# Antibody replacements against an Asp23/Gls24 family protein

The starting design is an antibody Fv modelled against an Asp23/Gls24 family envelope stress response protein from Novibacillus thermophilus.

Target sequence: MKTMEHQDWTPFDQTALGTVEIAPEVIEFIAGTAALDVEGVHALSGGFVGDIQEKLGRKNVRKGIRVRIGDQEVEVALSVIMVYGSSIPRVANELQHKVKQSIETMTSLTVKRVNVYVTGVAWDK

Starting design: VH: EVQLVESGGGLVQPKGSLKLSCATSGFTFSNYEMHWVRQAPGKDLEWVARIGNKFDEGATYYAASVKDRITISRDDSQSMLYLEMNSLRSEDTAMYYCVRDPWSVGGGEFEFWGQGTTLTVSS VL: EIQMTQTTSSLSASLGDRVTISCRASQDISKYLNWYQQQPDGAVKLLIYYADDLQSGVPSRFSGSGSGTDYSLTITNLEQEDIATYFCQQYLSSSLTFGGGTKLEIK

Modelled complex:
């Protein structure tokens, strides 16, 4: 986890004692931790829809997470490998809710959308 | 307030070189992926290049049409984006825009645009 | 690469009208589509992202719709300031591409 510095303060900028800013990397870490805690998720893996994977660096592809910083809100895109035999629709729905809840609880940012891309299946976690 | 101000355009001879700059302010520059987009007179907008934020270690990607002659770079300490162009051709004549992307990585959304700077390659 | 087509290059309408501008992708782009407004002086701003999300600060008379390969920008209650060229652009592929633009004229 990286420490805060002179980073863009996404949507959460005022408190009674001053300002609080949250780096995009922190939001990615929260999302990733929440996603891997969901039963049926084997791993986060690079591989988004289209050829975007070919242009991203290996570090970002292996994360499987992208975050859009909006005005007072964020959007999350996840690329996941599911456990073979899982109900993909059910696991994806649980994944979306858990990621949203974790980010909103820890940061109080509004999560506008969580997009889930199932890029594969794998045996046992 | 987000501001993007391009400069360094002008008239250049064929096969010449030019370095465009974009001064940014009103946001933490190092957190954002940045792009250059151009538009030749009377033509479509064309994406040129992008450079990742500090988490992406400034990884660069180029449109196929320019990859051999163009270098995108950034100086996070000065909040500056650059586009260095070499071996200039008449088809490089265009308005060049500095653009901010709201996605942490792999975006392609042109959220804020500068006013542009014009490069003219004489024939 | 993904080709973006705006078959209407020019459109005339009256103040107060409703207009719809179309954009078609050469493949399914899963709503990864943006709309931009380019003023006659060259200034560009984002209007709509993710096919139908309104960018902050853009009047609500602008709206987007569509899915798959077919997308539209709708402008209601046209105003003088809406004289501009409108571009669609896909961001599903890392080879980012724009439509050819639709120039809107009032009258």
């Amino acid at each position: 986890m990286k420490t805060m510095e002179h980073q863009d303060w996404t949507p959460f900028d005022q408190t009674a004692l001053g300002t609080v800013e949250i780096a995009p990397e922190v939001i990615e870490f929260i999302a990733g931790t929440a996603a891997l805690d969901v039963e049926g998720v084997h791993a986060l893996s690079g591989g988004f829809v289209g050829d975007i994977q070919e242009k991203l660096g290996r570090k970002n592809v292996r994360k499987g997470i992208r975050v859009r910083i909006g005005d007072q809100e964020v959007e999350v895109a996840l690329s996941v490998i599911m456990v073979y035999g899982s109900s993909i629709p059910r696991v994806a729905n649980e994944l979306q809710h858990k990621v949203k809840q974790s980010i909103e609880t820890m940061t109080s940012l509004t999560v506008k959308r969580v997009n889930v891309y199932v890029t594969g299946v794998a045996w046992d976690k | 307030e987000v501001q993007l101000v391009e400069s360094g355009g002008g008239l250049v001879q064929p096969k010449g070189s030019l370095k465009l700059s974009c001064a940014t302010s009103g946001f933490t520059f190092s957190n954002y992926e940045m792009h250059w987009v151009r538009q030749a007179p009377g033509k479509d907008l064309e994406w040129v290049a992008r450079i990742g934020n500090k988490f992406d270690e400034g990884a660069t990607y180029y449109a196929a049409s320019v990859k051999d002659r163009i270098t995108i770079s950034r100086d996070d300490s000065q909040s500056m984006l650059y586009l260095e162009m070499n071996s200039l051709r008449s088809e490089d004549t265009a308005m060049y825009y500095c653009v901010r992307d709201p996605w942490s990585v792999g975006g392609g959304e042109f959220e804020f645009w500068g006013q542009g700077t014009t490069l003219t390659v004489s024939s | 690469e993904i080709q973006m087509t705006q078959t209407t290059s020019s459109l005339s309408a009256s103040l107060g009208d409703r207009v719809t501008i179309s954009c078609r992708a050469s493949q399914d782009i899963s709503k990864y589509l943006n709309w931009y407004q380019q003023q006659p002086d060259g200034a560009v701003k984002l209007l709509i992202y993710y096919a139908d999300d309104l960018q902050s600060g853009v009047p609500s008379r602008f709206s987007g719709s569509g899915s798959g390969t077919d997308y539209s920008l709708t402008i209601t209650n046209l105003e003088q300031e809406d004289i501009a060229t409108y571009f669609c652009q896909q961001y599903l592929s890392s080879s980012l591409t724009f439509g050819g633009g639709t120039k809107l004229e009032i009258k």

Numbering is sequential along each chain. Binder residues are marked VH or VL, and unmarked residues are the target's. CDR-H3 lies against the target strand carrying R66, V67 and R68. CDR-H1 and CDR-H2 meet the helical P24 and E25, while VL reaches K112, R113 and Y117.

All structures and binding changes here come from computation, not laboratory measurement. Each trial is compared with the reference, the best design so far.

## VH F55E and VL S30M

What follows from a glutamate in CDR-H2 and a methionine in CDR-L1?

Predicted binding is improved, and this becomes the reference. VH E55 rests on E25, as the phenylalanine did, and adds a salt bridge to K63 and a backbone hydrogen bond to N60, despite the nearby acids E25 and E28. VL M30 gives a previously unengaged position a hydrophobic contact with V49. Either replacement may account for the gain.

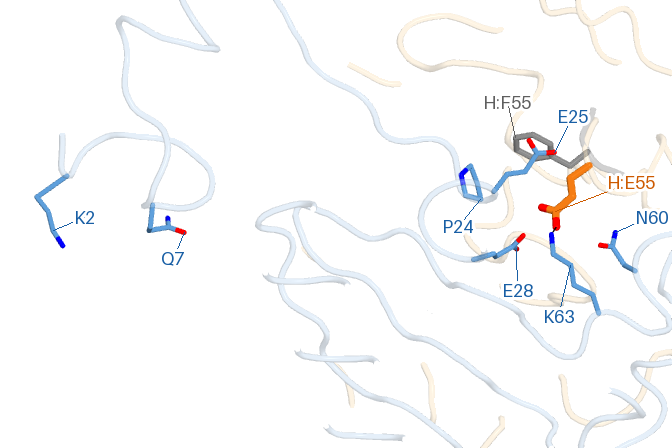
VH F55E near E25, E28, N60 and K63, with the old side chain gray, the new one orange and target residues blue. In every panel, a dashed line is a polar contact in that particular model; the text counts only contacts that most of the models share.

## VH G106R and VL Y32D/Q55H

How does the design take an arginine in CDR-H3 with changes in CDR-L1 and CDR-L2?

It is expected to be a much weaker binder, so the reference stays. The pose shifts, and VH 106 trades its backbone hydrogen bond to R66 for contact with I52. VL D32 loses the tyrosine's hold on V49 and Y117, and VL H55 only grazes R68, which the glutamine hydrogen-bonded.

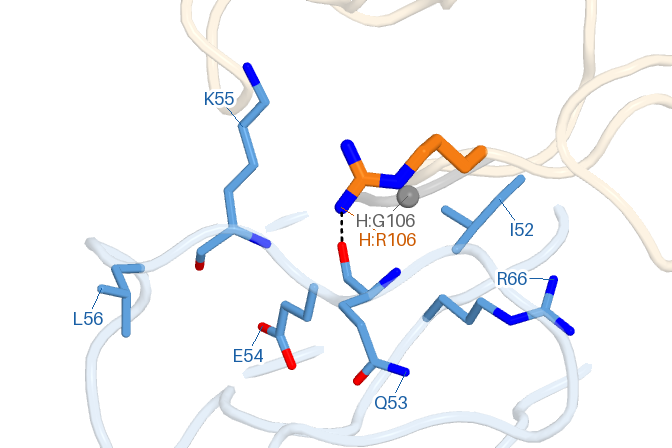
VH G106R beside I52 and R66.

## VH R50E/E57Y/W103D

What if two CDR-H2 charges change and the CDR-H3 tryptophan becomes aspartate?

The variant underperforms badly in silico and is dropped. No reliable pose emerges. VH R50 lay against K55 and VH E57 against K59, while VH W103 covered R66, V67, R68 and E75. Losing that broad ring is a plausible cause, though untested alone.

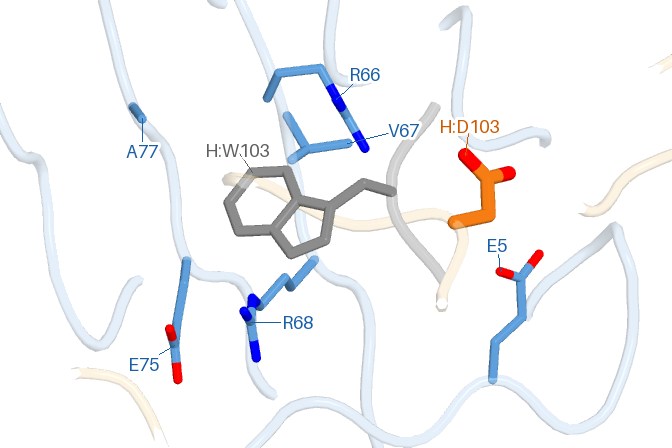
VH W103D among R66, V67, R68 and E75.

## VH S104Y and VL Y49D/S93N

What comes of adding a tyrosine to CDR-H3, removing one from the VL framework and altering CDR-L3?

Predicted binding is sharply reduced, with no trustworthy pose, and the reference stands. VH S104 hydrogen-bonded to E28 and the V67 backbone. VL Y49 lay on R68 and bonded to K112, whereas VL S93 hardly met the target. The first two therefore seem likelier culprits.

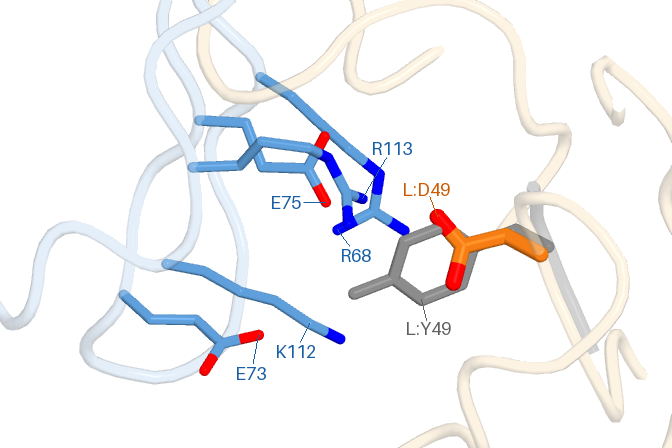
VL Y49D, laid onto the reference pose, near R68, E75 and K112.

## VH D56E/S104T/V105G

How do a longer CDR-H2 acid and two small CDR-H3 changes fare?

The set is expected to enhance affinity and becomes the reference. In a shifted pose, VH E56 exchanges hydrogen bonds to G57 and N60 for packing on L56 and a salt bridge to R58. VH T104 keeps the serine's bonds and, with its extra methyl group, also contacts P24. VH G105 gives up the valine's contacts with L56 and R66 but bonds to Q53 through its backbone.

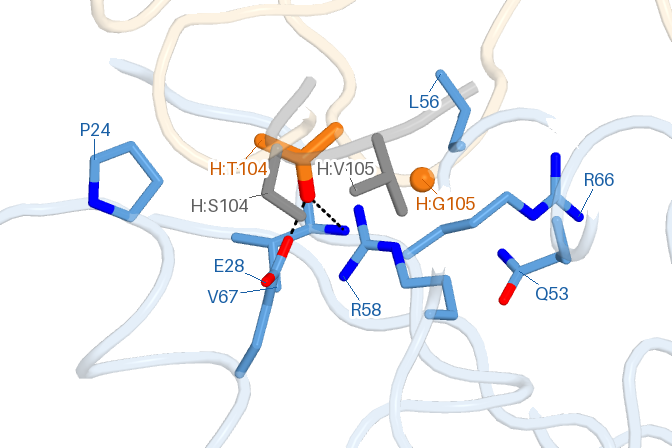
VH S104T/V105G near P24, E28, Q53 and V67.

## VH E55F/T104G/G105V

What happens when VH 55 and 105 revert and VH 104 loses its side chain?

This is computed to be strongly unfavorable and is set aside. The placement becomes uncertain. Phenylalanine cannot form the salt bridge VH E55 now makes with R62, and glycine lacks the threonine's hydroxyl for E28. Both restored residues worked in the starting pose, which casts suspicion on VH T104G without isolating it.

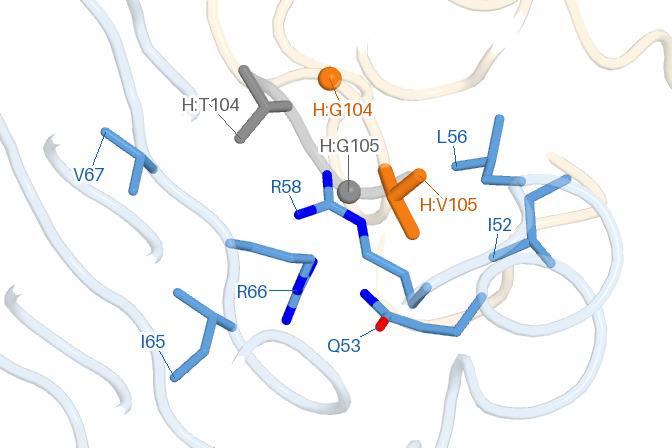
VH T104G/G105V, laid onto the reference pose, near Q53, R66 and V67.

## VH N31H/R50F/T104D

What do rings in CDR-H1 and CDR-H2 do alongside an acid in CDR-H3?

A far weaker binder is expected, and the reference is kept. No dependable pose is found. VH N31 and VH T104 both touched P24, and VH R50 touched I52. Aspartate would put a negative charge where the threonine bonded to E28, so repulsion may contribute.

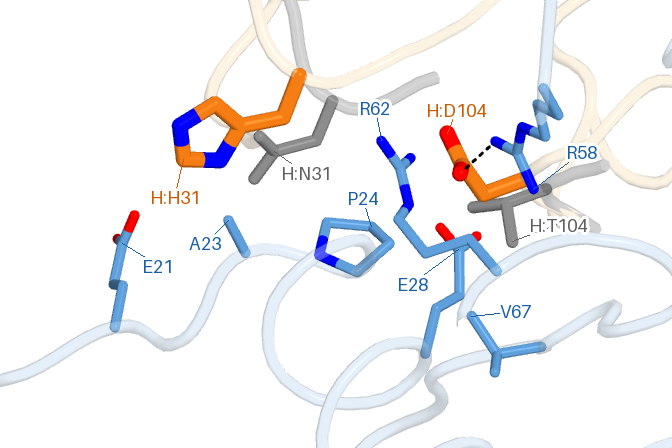
VH N31H/T104D near P24, E28 and V67.

## VH P102Q and VL Y32D/L92M

How does replacing the CDR-H3 proline combine with changes in CDR-L1 and CDR-L3?

Predicted binding falls steeply, leaving the reference in place. The pose moves, and VH Q102 still touches R68 but lacks the backbone bond to I69, perhaps because proline held the loop in shape. VL D32 again loses Y117, and VL M92 loses the leucine's contact with F48.

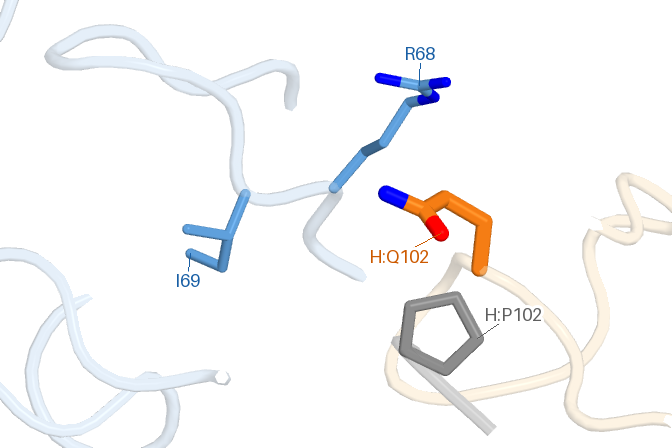
VH P102Q beside R68 and I69.

## VH S30N/A59S and VL Y32W

What results from polar replacements in CDR-H1 and CDR-H2 with a larger CDR-L1 ring?

The variant outperforms the reference in silico and replaces it. VL W32 retains the tyrosine's packing and hydrogen bond with Y117 and extends over R66 and A77. VH S59 stays on L56 and adds a bond to the K55 backbone. VH 30 has no lasting contact before or after, so the other two probably matter more.

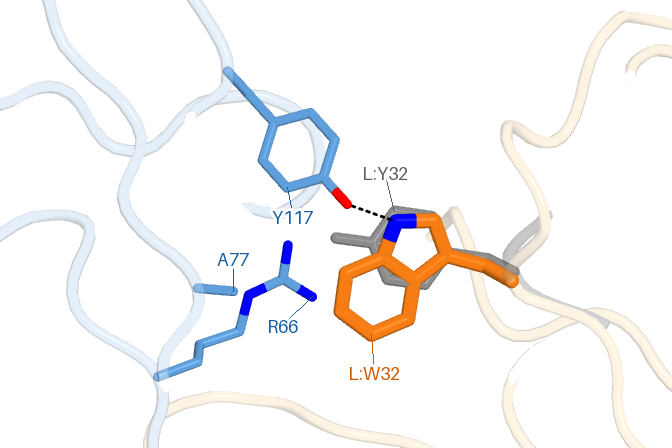
VL Y32W beside R66, A77 and Y117.

## VH Y32I/G106I and VL S93D

What is the effect of isoleucines in CDR-H1 and CDR-H3 plus an acid in CDR-L3?

They are expected to reduce affinity greatly and are not kept. VH I32 loses the tyrosine's packing on I69, and VL D93 loses the serine's faint contact with F48 and V49. VH I106 preserves the backbone bond to R66. Elsewhere, hydrogen bonds to K55 and D51 disappear.

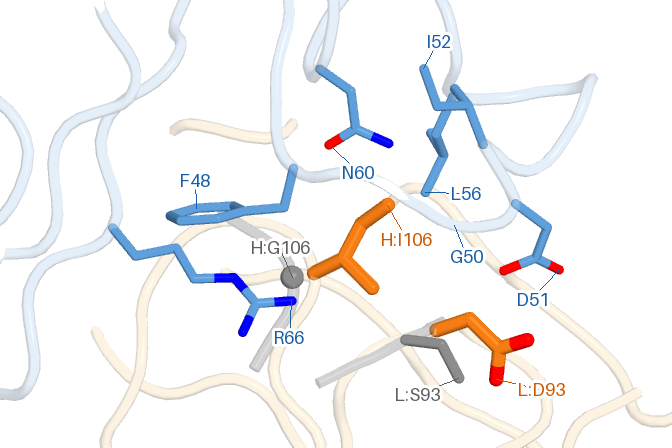
VH G106I and VL S93D near F48, D51, I52 and R66.

## VH S59G/T104Y/G105D

What if CDR-H2 loses a hydroxyl while two CDR-H3 residues grow?

The result is computed to be highly unfavorable, and the reference holds. VH Y104 spreads over P24, E25, E28 and R58 but loses the hydrogen bond to E28. VH D105 forms a salt bridge with R58 yet sits near the like-charged E28. VH G59 loses the K55 bond. The new contacts apparently cannot compensate.

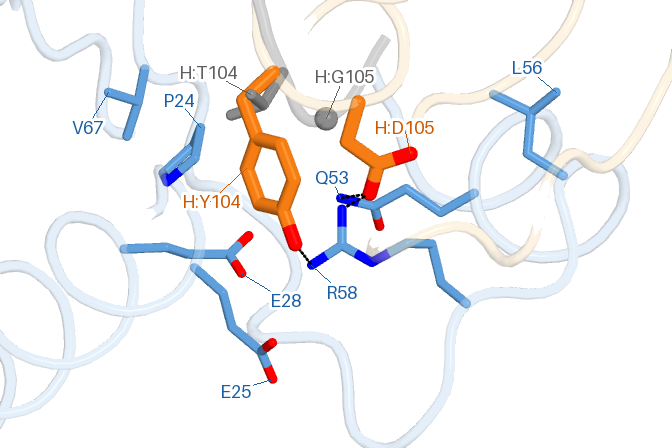
VH T104Y/G105D near P24, E25, E28 and R58.

## VH Y32W and VL W32R/D53E

How do a CDR-H1 tryptophan, a CDR-L1 arginine and a longer CDR-L2 acid perform?

They underperform by a wide margin in silico and are discarded. VH W32 still meets I69, and VL E53 keeps the salt bridges to K112 and R113. In the shifted pose, VL R32 holds Y117 but loses R66 and A77, suggesting that this site prefers a broad, uncharged ring.

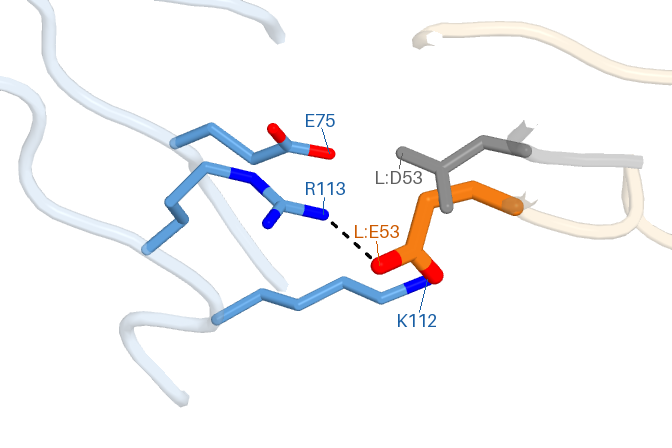
VL D53E beside E75, K112 and R113.

## VH G105N/G106M and VL D53E

What happens when two CDR-H3 glycines gain side chains and the CDR-L2 acid lengthens?

Predicted binding is reduced, so the reference remains. VH N105 swaps the backbone bond to Q53 for bonds to E28, R58 and I65. VH M106 keeps R66 and adds V49 and I52, and VL E53 retains its bridges. These contacts do not explain the decline, though VH E56 loses its bridge to R58.

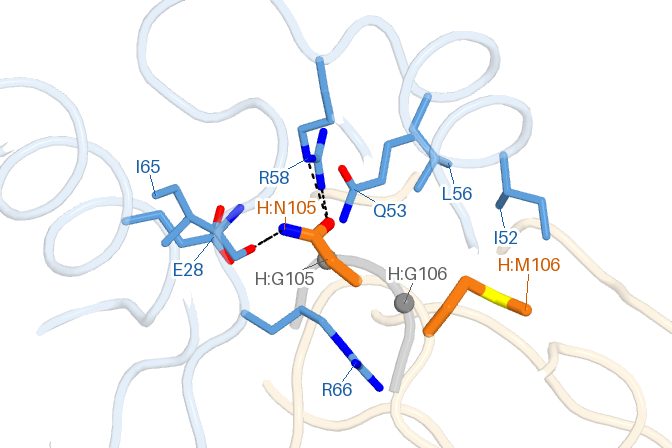
VH G105N/G106M near E28, I52, R58 and R66.

## VH R50N and VL Y50W/D53E

What does removing a CDR-H2 charge do when two CDR-L2 residues grow?

The variant is expected to be a weaker binder and is not adopted. VH N50 bonds to R58, where the arginine only brushed I52. VL W50 packs on R113 and N115 but loses the tyrosine's hydrogen bond to N115. VL E53 again keeps its bridges, while the pose shifts and VH E55 loses its bridge to R62.

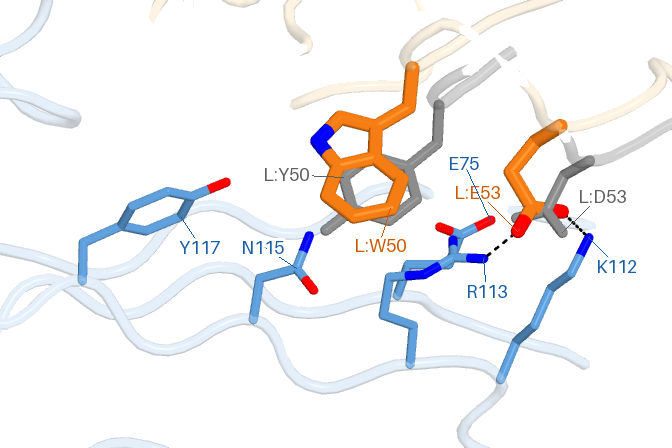
VL Y50W/D53E near K112, R113 and N115.

## VH G105L and VL Y50K

How do a leucine in CDR-H3 and a lysine in CDR-L2 fare?

The pair is expected to reduce affinity sharply, and the reference is retained. The pose shifts, and VH L105 loses the Q53 bond while making only glancing contacts. VL K50 bonds to Y117 but leaves R113 and N115, possibly because its charge suits that basic patch poorly.

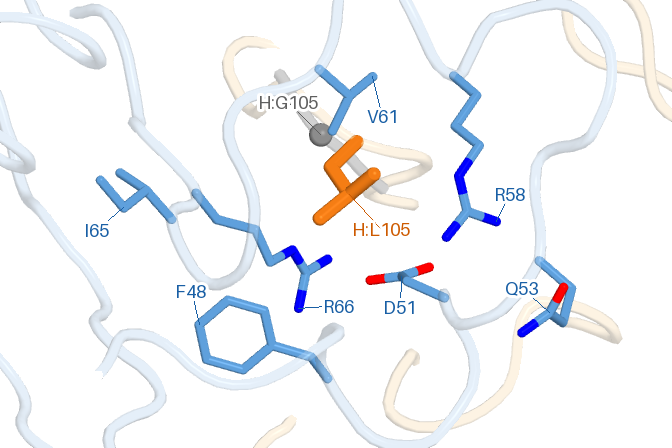
VH G105L near D51, Q53, I65 and R66.

## What this target wants

The best design carries VH S30N/F55E/D56E/A59S/S104T/V105G and VL S30M/Y32W. It has a confidently modelled interface and is expected to be a much stronger binder than the start.

Final design: VH: EVQLVESGGGLVQPKGSLKLSCATSGFTFNNYEMHWVRQAPGKDLEWVARIGNKEEEGSTYYAASVKDRITISRDDSQSMLYLEMNSLRSEDTAMYYCVRDPWTGGGGEFEFWGQGTTLTVSS VL: EIQMTQTTSSLSASLGDRVTISCRASQDIMKWLNWYQQQPDGAVKLLIYYADDLQSGVPSRFSGSGSGTDYSLTITNLEQEDIATYFCQQYLSSSLTFGGGTKLEIK

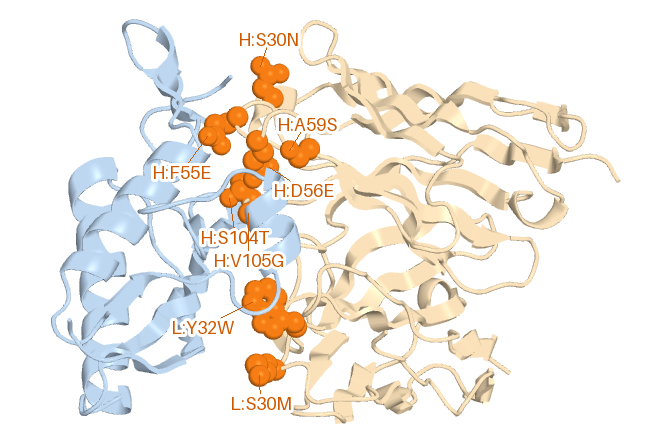
The whole final complex, with the target pale blue, the binder pale orange and changed side chains as orange spheres.

Because replacements always come in groups, preferences at single positions are inferences. The predictions favor a CDR-H3 whose backbone bonds to I69, V67, Q53 and R66. That means proline at VH 102, tryptophan at VH 103 to cover the strand, a small hydroxyl side chain at VH 104 for E28, and glycines at VH 105 and 106.

Around this core, they favor acids facing basic residues: VH E55 with R62, VH E56 with R58, VH E109 with R68, and VL D53 with K112 and R113. Aromatic and hydrophobic side chains complete the interface, with VL W32 over R66, A77 and Y117, VL Y49 on R68, VL Y50 on R113, VH Y32 on I69, and VL M30 and VL L92 on F48.

The predictions argue against charged replacements for the interface rings, acids at VH 104 or 105 beside E28, and extra bulk at VH 104 to 106, even when it brings new contacts.